The target was the HTH-type transcriptional regulator CymR, from Eubacteriales.

Target sequence: MKLSTRAKYGLKALIDLGLYSEKEAVSLQSIAGRQNISVSYLEQLMALLKKAGLVKSVRGAAGGYFLGRPAEEISVGDILRVLEGGLEAATCPGTEGDGGCQGSDLCVARLVWKRINDSITDAVDTLMLSELIEESRRIHEK

Starting minibinder: DQAEAIDFIVNLLSRLLEELQKKPEKVFFQGPKDPDKAVKRLLKEFRQTFKRESEAAAEAAAANN

The two are predicted to dock like this:
């Protein structure tokens, strides 16, 4: 699975938000400036993430965002499902139950794609946003 | 800077996910007998590689200071 530009920018925005929102709300403009993302595009990403509960906006003179729930409770899989619409890498529908495979060779290919999907899903669902934040901080602090 | 560290982590994750997609095909065709064990092994390798490369990047940054 190759991450799209949308997924990469969304991940960058959320890591940035987690690093900088410990004490106060973080503005869209500051994230856009630090990550070199257009404000307009970042608004679209944040709207999707807010609808899914991954971020929340706060009102006030400055405005801004916090994470919608603790970074330890947001998996990479949660983020990707919001930004990509799914985690399937296979060309064959893995969850369709009726008569999809006709021959044994087609059934073997479906099993391989199902295993690939399972591996990717498990990897991203066990890797938390908090881990990405911590490793980014470690690299910077050193 | 911090933005560069974030970019590195996101790109590392992107690369490892792409590699993870390729590895199950080879393992499953060459002789896996237990698909649950194969998935667990790949997850362990994924996590170990992620941690190892992020630590190496942190050490490289410190050495260049």
């Amino acid at each position: 699975m190759k991450l799209s530009t949308r997924a990469k920018y969304g991940l960058k925005a959320l890591i940035d938000l987690g690093l900088y929102s410990e004490k106060e709300a973080v503005s869209l403009q500051s994230i856009a400036g630090r990550q070199n993302i257009s404000v307009s595009y970042l608004e679209q990403l944040m709207a999707l993430l807010k609808k899914a509960g991954l971020v929340k906006s706060v009102r006030g003179a400055a405005g801004g965002y916090f994470l919608g729930r603790p970074a330890e409770e947001i998996s990479v899989g949660d983020i990707l499902r919001v930004l990509e619409g799914g985690l399937e890498a296979a060309t064959c529908p893995g969850t369709e139950g009726d008569g999809g495979c006709q021959g044994s060779d087609l059934c073997v290919a479906r099993l391989v794609w199902k295993r690939i999907n399972d591996s990717i899903t498990d990897a991203v669902d066990t890797l938390m946003l908090s881990e990405l934040i911590e490793e980014s901080r470690r690299i910077h602090e050193k | 800077d911090q933005a560069e560290a974030i970019d590195f982590i996101v790109n590392l994750l992107s690369r490892l996910l792409e590699e993870l997609q390729k590895k199950p095909e080879k393992v499953f065709f060459q002789g896996p007998k237990d698909p649950d064990k194969a998935v667990k092994r790949l997850l362990k390798e994924f996590r170990q590689t992620f941690k190892r490369e992020s630590e190496a990047a942190a050490e490289a940054a410190a050495a260049n200071n």

Every structure and every effect on binding described here was computed, not measured.

In trial 1, the E18I/P35D/R47Q/F50A variant was predicted to be a far weaker binder than the starting design, which remained the incumbent. Originally, binder E18 made a backbone hydrogen bond to target M1, P35 lay against target R115, R47 bonded to target T126 and E131, and F50 covered target L132 and E135. The variant could not be placed reliably, so its contacts could not show which swap mattered.

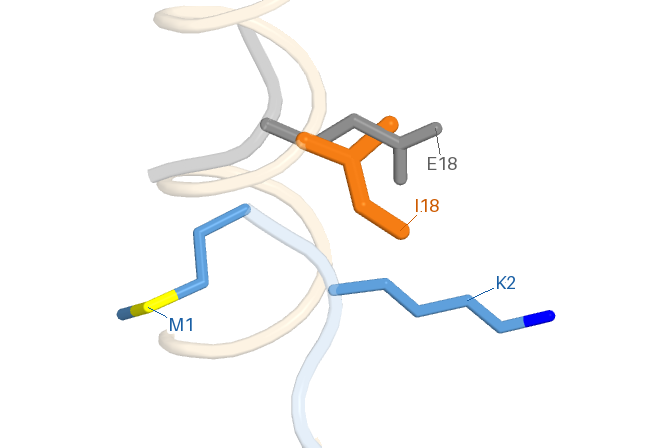
E18I beside target M1 and K2, with the old side chain in gray, the new one in orange and target residues in blue. These views use one predicted model apiece and draw its polar contacts as dashes; the text counts only contacts that most of the models share.

With A3V/F50A, in trial 2, predicted binding suffered. Binder A3 had only grazed target R34 and Q35, and again the variant had no trustworthy placement. Both trials shared F50A, which suggested that stripping the ring from target L132 and E135 was costly, although that swap was never tested alone.

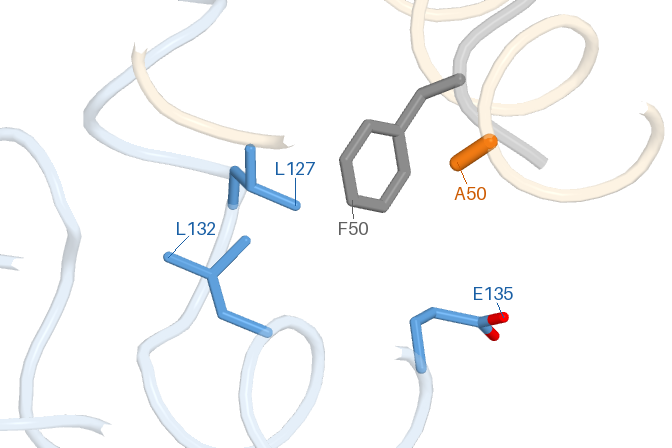
F50A, overlaid on the earlier design's pose, near target L127, L132 and E135.

Trial 3, E18M/R47L, had no clear computed effect on binding. Binder M18 kept the backbone bond to target M1 and also touched target K2. Leucine at 47 gave up arginine's hydrogen bond to the target T126 backbone and its salt bridge to target E131, resting on target T126 and L127 instead. Binder K51 took over the salt bridge, which may have compensated.

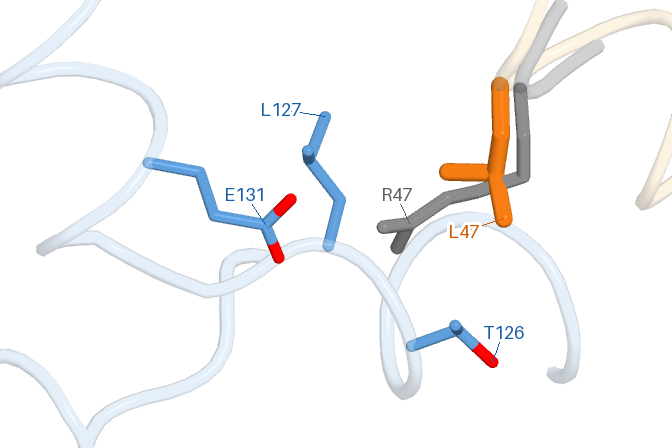
R47L with target T126, L127 and E131.

Trial 4 examined A5H/A61D, and the result was a predicted loss relative to the incumbent. Histidine at 5 met target S136 and I139 just as alanine had, and position 61 stayed peripheral. Nearby, binder Q2 lost target Y20 and binder F8 lost target I139, so the bulkier residue may have nudged the start of helix 1.

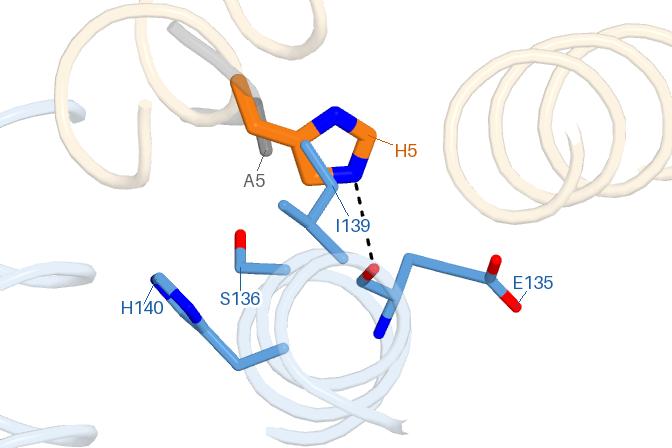
A5H with target E135, S136, I139 and H140.

The bottom line on trial 5, D1G/L17F/F28V/E55W, was essentially unchanged predicted binding. Phenylalanine at 17 kept target L3 and V124 and reached target L80, while valine at 28 sat on target V112 and I116 in place of R115. Tryptophan at 55 forfeited the salt bridge to target R138, and position 1 remained marginal. Either gains and losses cancelled or none mattered much.

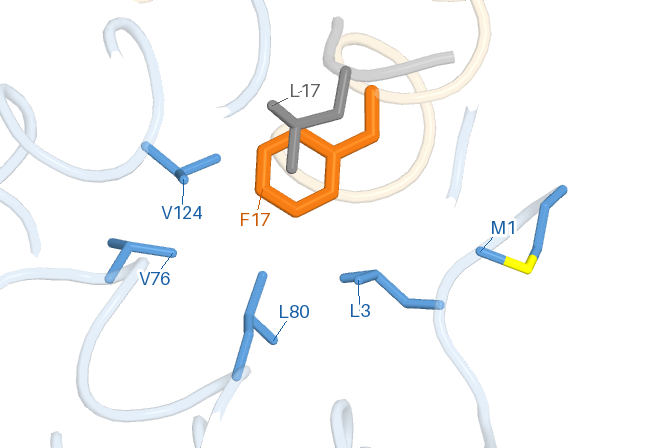
L17F among target L3, L80 and V124.

In trial 6, the L42Q/F50W variant was predicted to bind much like the incumbent. Position 42 only brushed target S119 either way. Tryptophan at 50 retained target L132 and E135 and extended to target L127. Set beside the alanine variants, this suggested that the site needed a sizeable side chain and that phenylalanine was already enough.

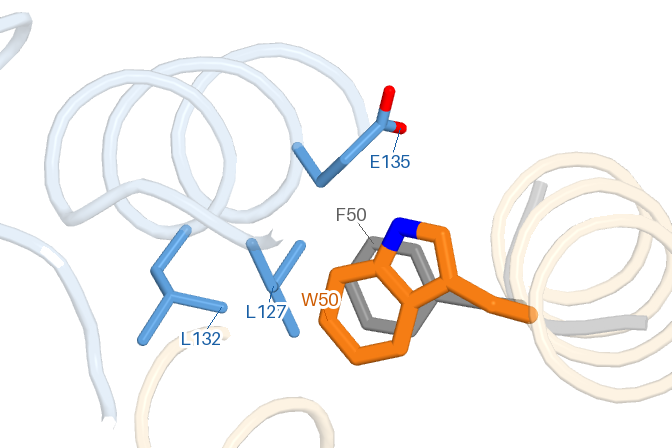
F50W against target L127, L132 and E135.

With D1S/P24L, in trial 7, predicted binding improved greatly, and this design became the incumbent. Position 1 still hardly reached target H140. Proline at 24 had touched only target I116, whereas leucine spread across target I116, S119 and I120. Binder L17 also gained a backbone bond to target M1, though binder P35 left target R115.

P24L was the likelier cause, even if it was not isolated. Proline lacks the amide hydrogen that a helix uses for bonding, so leucine plausibly steadied helix 1 while covering more hydrophobic surface.

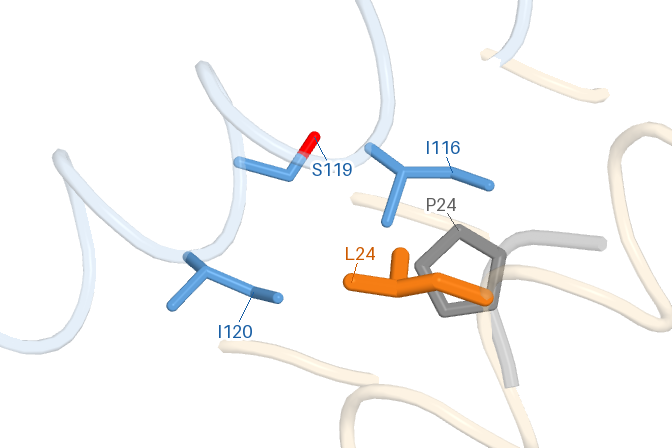
P24L facing target I116, S119 and I120.

Trial 8, A5L/Q21F, had no appreciable modelled effect on binding. Leucine at 5 stayed on target S136 and I139. Phenylalanine at 21 traded glutamine's hydrogen bond to the target M1 backbone for packing against target M1, A89, A90, W113 and I116. That broader footprint may have been offset by the lost bond and by thinner packing at binder F8 and I9.

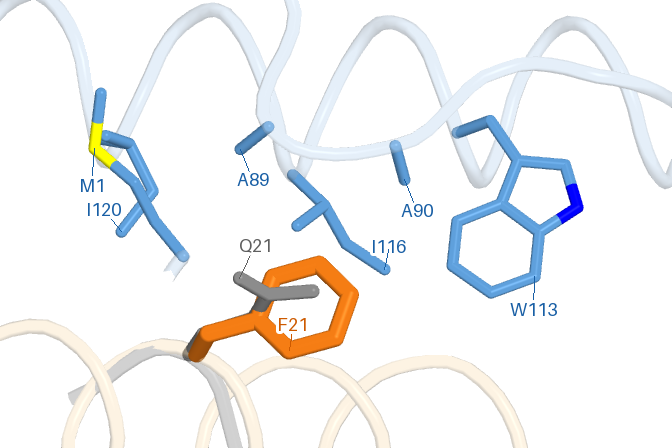
Q21F among target M1, A89, A90, W113 and I116.

Trial 9 examined Q21L/F29M, and the prediction was parity with the incumbent. Leucine at 21 touched target M1 without the side-chain hydrogen bond, and methionine at 29 let go of target V112 and W113. Apparently neither that bond nor the ring at 29 was indispensable.

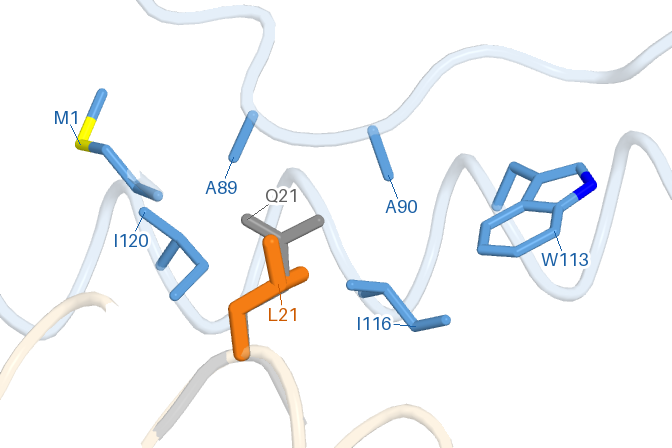
Q21L near target M1, W113, I116 and I120.

The verdict on trial 10, Q21I/D36Y, was poorer predicted binding. Isoleucine at 21 kept target I120 but lost the bond to target M1, and the backbone bonds from binder L17 and E18 to that residue went too. Tyrosine at 36 dropped the salt bridge to target R115. Since phenylalanine and leucine had been tolerated at 21, losing glutamine seemed an insufficient explanation. Isoleucine's branching close to the backbone may have dislodged the target's N-terminus, or the tyrosine may have contributed.

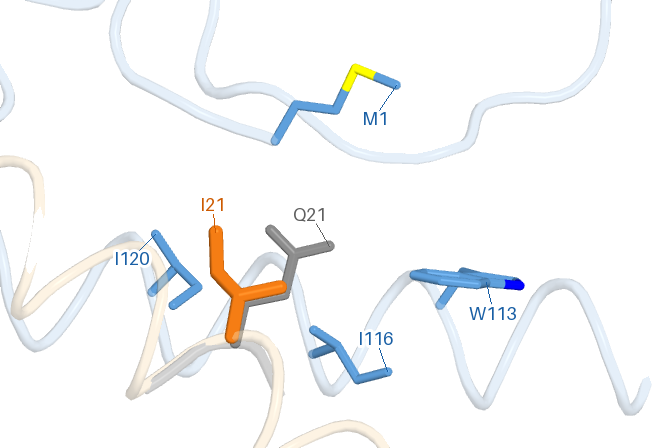
Q21I with target M1, W113, I116 and I120.

In trial 11, the Q2G/E18D/Q30E/A57M variant was predicted to be a stronger binder and became the incumbent. Glycine at 2 shed glutamine's contacts with target L19, Y20 and S136 but kept the backbone bond to target H140. Aspartate at 18 preserved the bond to target M1, position 30 stayed off the interface, and methionine at 57 offered target I139 a larger hydrophobic partner.

Binder A5 also gained target H140, binder R47 gained target L127, and binder A58 gained target R138. The helices may have settled more snugly, but no single swap could be credited.

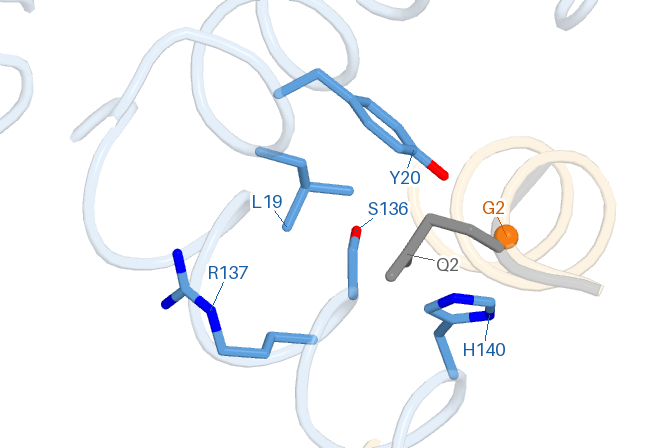
Q2G near target L19, Y20, S136 and H140.

With A3E/F46L/R47A/A61F, in trial 12, predicted binding suffered. Binder E3 reached target R34 and binder F61 reached target I139, but the middle of helix 2 lost its hold. Leucine at 46 no longer met target A123 and L127, and alanine at 47 abandoned target T126, L127 and E131. Additions at the edge apparently could not repay those central losses.

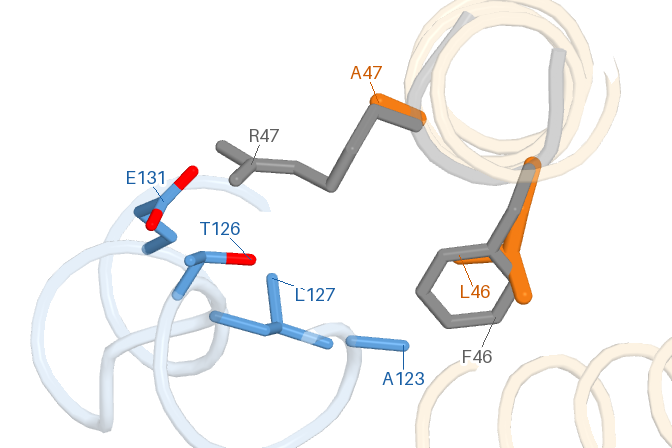
R47A and F46L opposite target A123, T126, L127 and E131.

Trial 13, L13W/L20V/E25M/R47Y, was computed to be strongly unfavorable. Leucine at 13 had rested on target V76, while tryptophan also pressed on target L3, L11, L80, V124 and L127. Position 20 stayed marginal, methionine at 25 added target I116, and tyrosine at 47 replaced the salt bridge to target E131 with a hydrogen bond.

Meanwhile, binder L17 and D18 lost their backbone bonds to target M1, and binder L24 lost target I116. The large indole may have wedged helix 1 out of position, gaining neighbours at the expense of the overall fit.

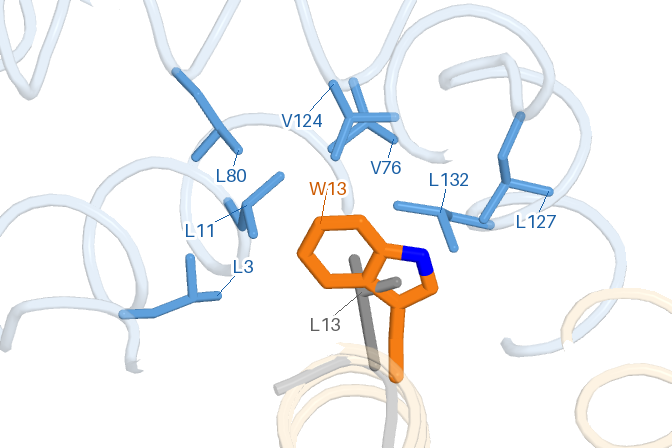
L13W among target L3, L11, V76, L80, V124 and L127.

Trial 14 examined L17Y/F28Y, and the result was a loss in predicted binding. Tyrosine at 28 kept phenylalanine's partners, target V112, R115 and I116. Tyrosine at 17 reached beyond target V124 to residues including target L3, L80 and I120, but binder positions 17 and 18 both lost their backbone bonds to target M1. Phenylalanine had been tolerated at 17 in an earlier background, so the cost may have come from putting a hydroxyl in hydrophobic surroundings.

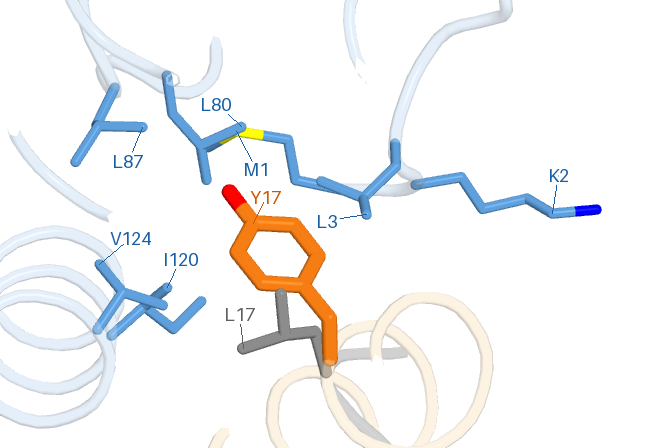
L17Y among target M1, L3, L80, I120 and V124.

The bottom line on trial 15, I9Y/D18Q, was much poorer predicted binding. Glutamine at 18 kept the backbone bond to target M1. Tyrosine at 9 stayed on target E135, S136 and I139 but lost target L132, and binder A5 and F8 lost packing as well. Position 18 had already accepted different side chains, which pointed to a long, polar-tipped ring fitting badly where compact isoleucine had sat.

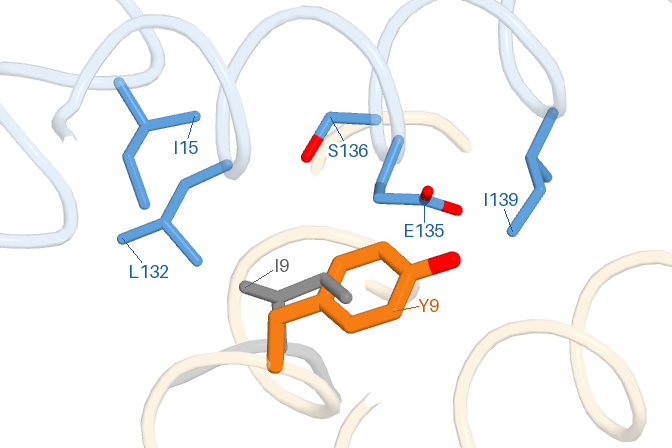
I9Y with target L132, E135, S136 and I139.

In trial 16, the F8N/E25R/D36F/F46N variant was predicted to be a weaker binder than the incumbent. Arginine at 25 lay on target W113 as glutamate had. The other swaps each broke contact: position 8 with target I139, 36 with target R115, and 46 with target A123 and L127. Replacing aromatic rings with small polar amides probably uncovered hydrophobic surface, echoing the loss of binder F46 in trial 12.

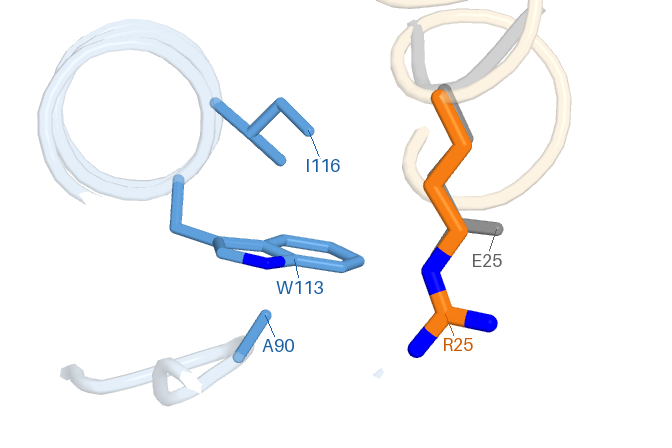
E25R near target A90, W113 and I116.

With D18S/F28Y/D36S/E55K, in trial 17, predicted binding was essentially unaffected. Serine at 18 kept the backbone bond, and tyrosine at 28 added a hydrogen bond to target S119. The salt bridges from binder 36 to target R115 and from binder 55 to target R138 both vanished, suggesting that neither was essential. The result also made L17Y the likelier culprit in trial 14.

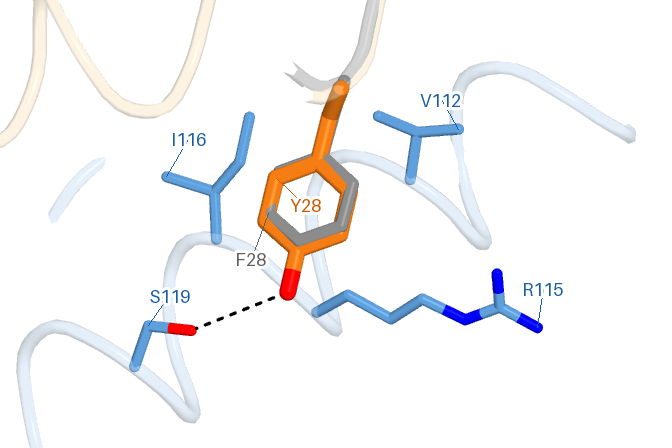
F28Y with target V112, R115, I116 and S119.

Trial 18, D18N/L24M, had no clear computed effect on binding, and the incumbent stood. Asparagine at 18 held the backbone bond to target M1. Methionine at 24 kept target S119 but not I116 or I120, while binder Q21 gained a bond to the target A89 backbone. This tolerance hinted that removing proline had mattered more than leucine's exact packing.

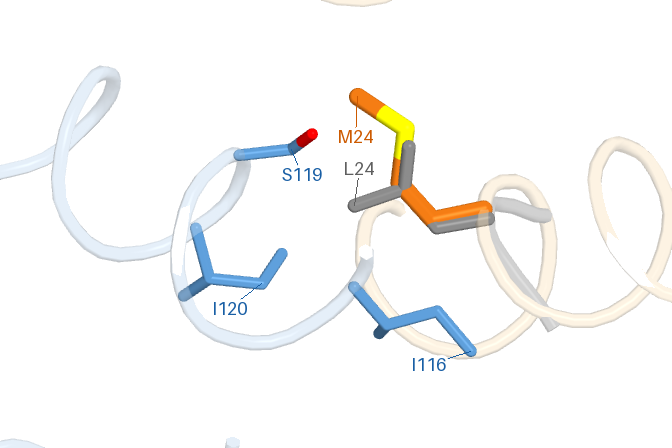
L24M facing target I116, S119 and I120.

The best design overall came from trial 11. It carried D1S/Q2G/E18D/P24L/Q30E/A57M, had a confidently modelled interface, and was predicted to bind far better than the start.

Final sequence: SGAEAIDFIVNLLSRLLDELQKKLEKVFFEGPKDPDKAVKRLLKEFRQTFKRESEAMAEAAAANN

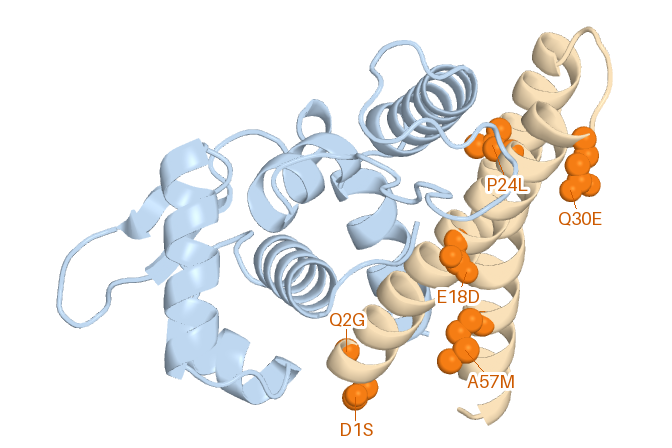
The whole final complex, with the target in pale blue, the binder in pale orange and side chains that differ from the start as orange spheres.

The predictions favored a proline-free stretch around binder position 24, with a helix-friendly hydrophobic residue such as leucine or methionine facing target I116, S119 and I120. Earlier along helix 1, they favored moderately sized aliphatic side chains: binder I9 against target L132 and I139, L13 against target V76, and L17 against target V124, where phenylalanine also passed. Binder I6, D7 and V10 gathered around target K12 but were never varied. Backbone bonds to target M1 often disappeared in poorer variants, although the side chain at binder 18 could vary widely.

On helix 2, the predictions favored aromatic rings at binder 46 and 50 over target A123, L127 and L132, with a residue at 47 long enough to reach target T126 and L127. The salt bridges from binder 36 and 55 looked expendable. Because swaps always came in groups, the things to avoid remained inferences: tyrosine at 9 or 17, tryptophan at 13, possibly isoleucine at 21 or histidine at 5, and smaller side chains in place of the rings at 46 and 50.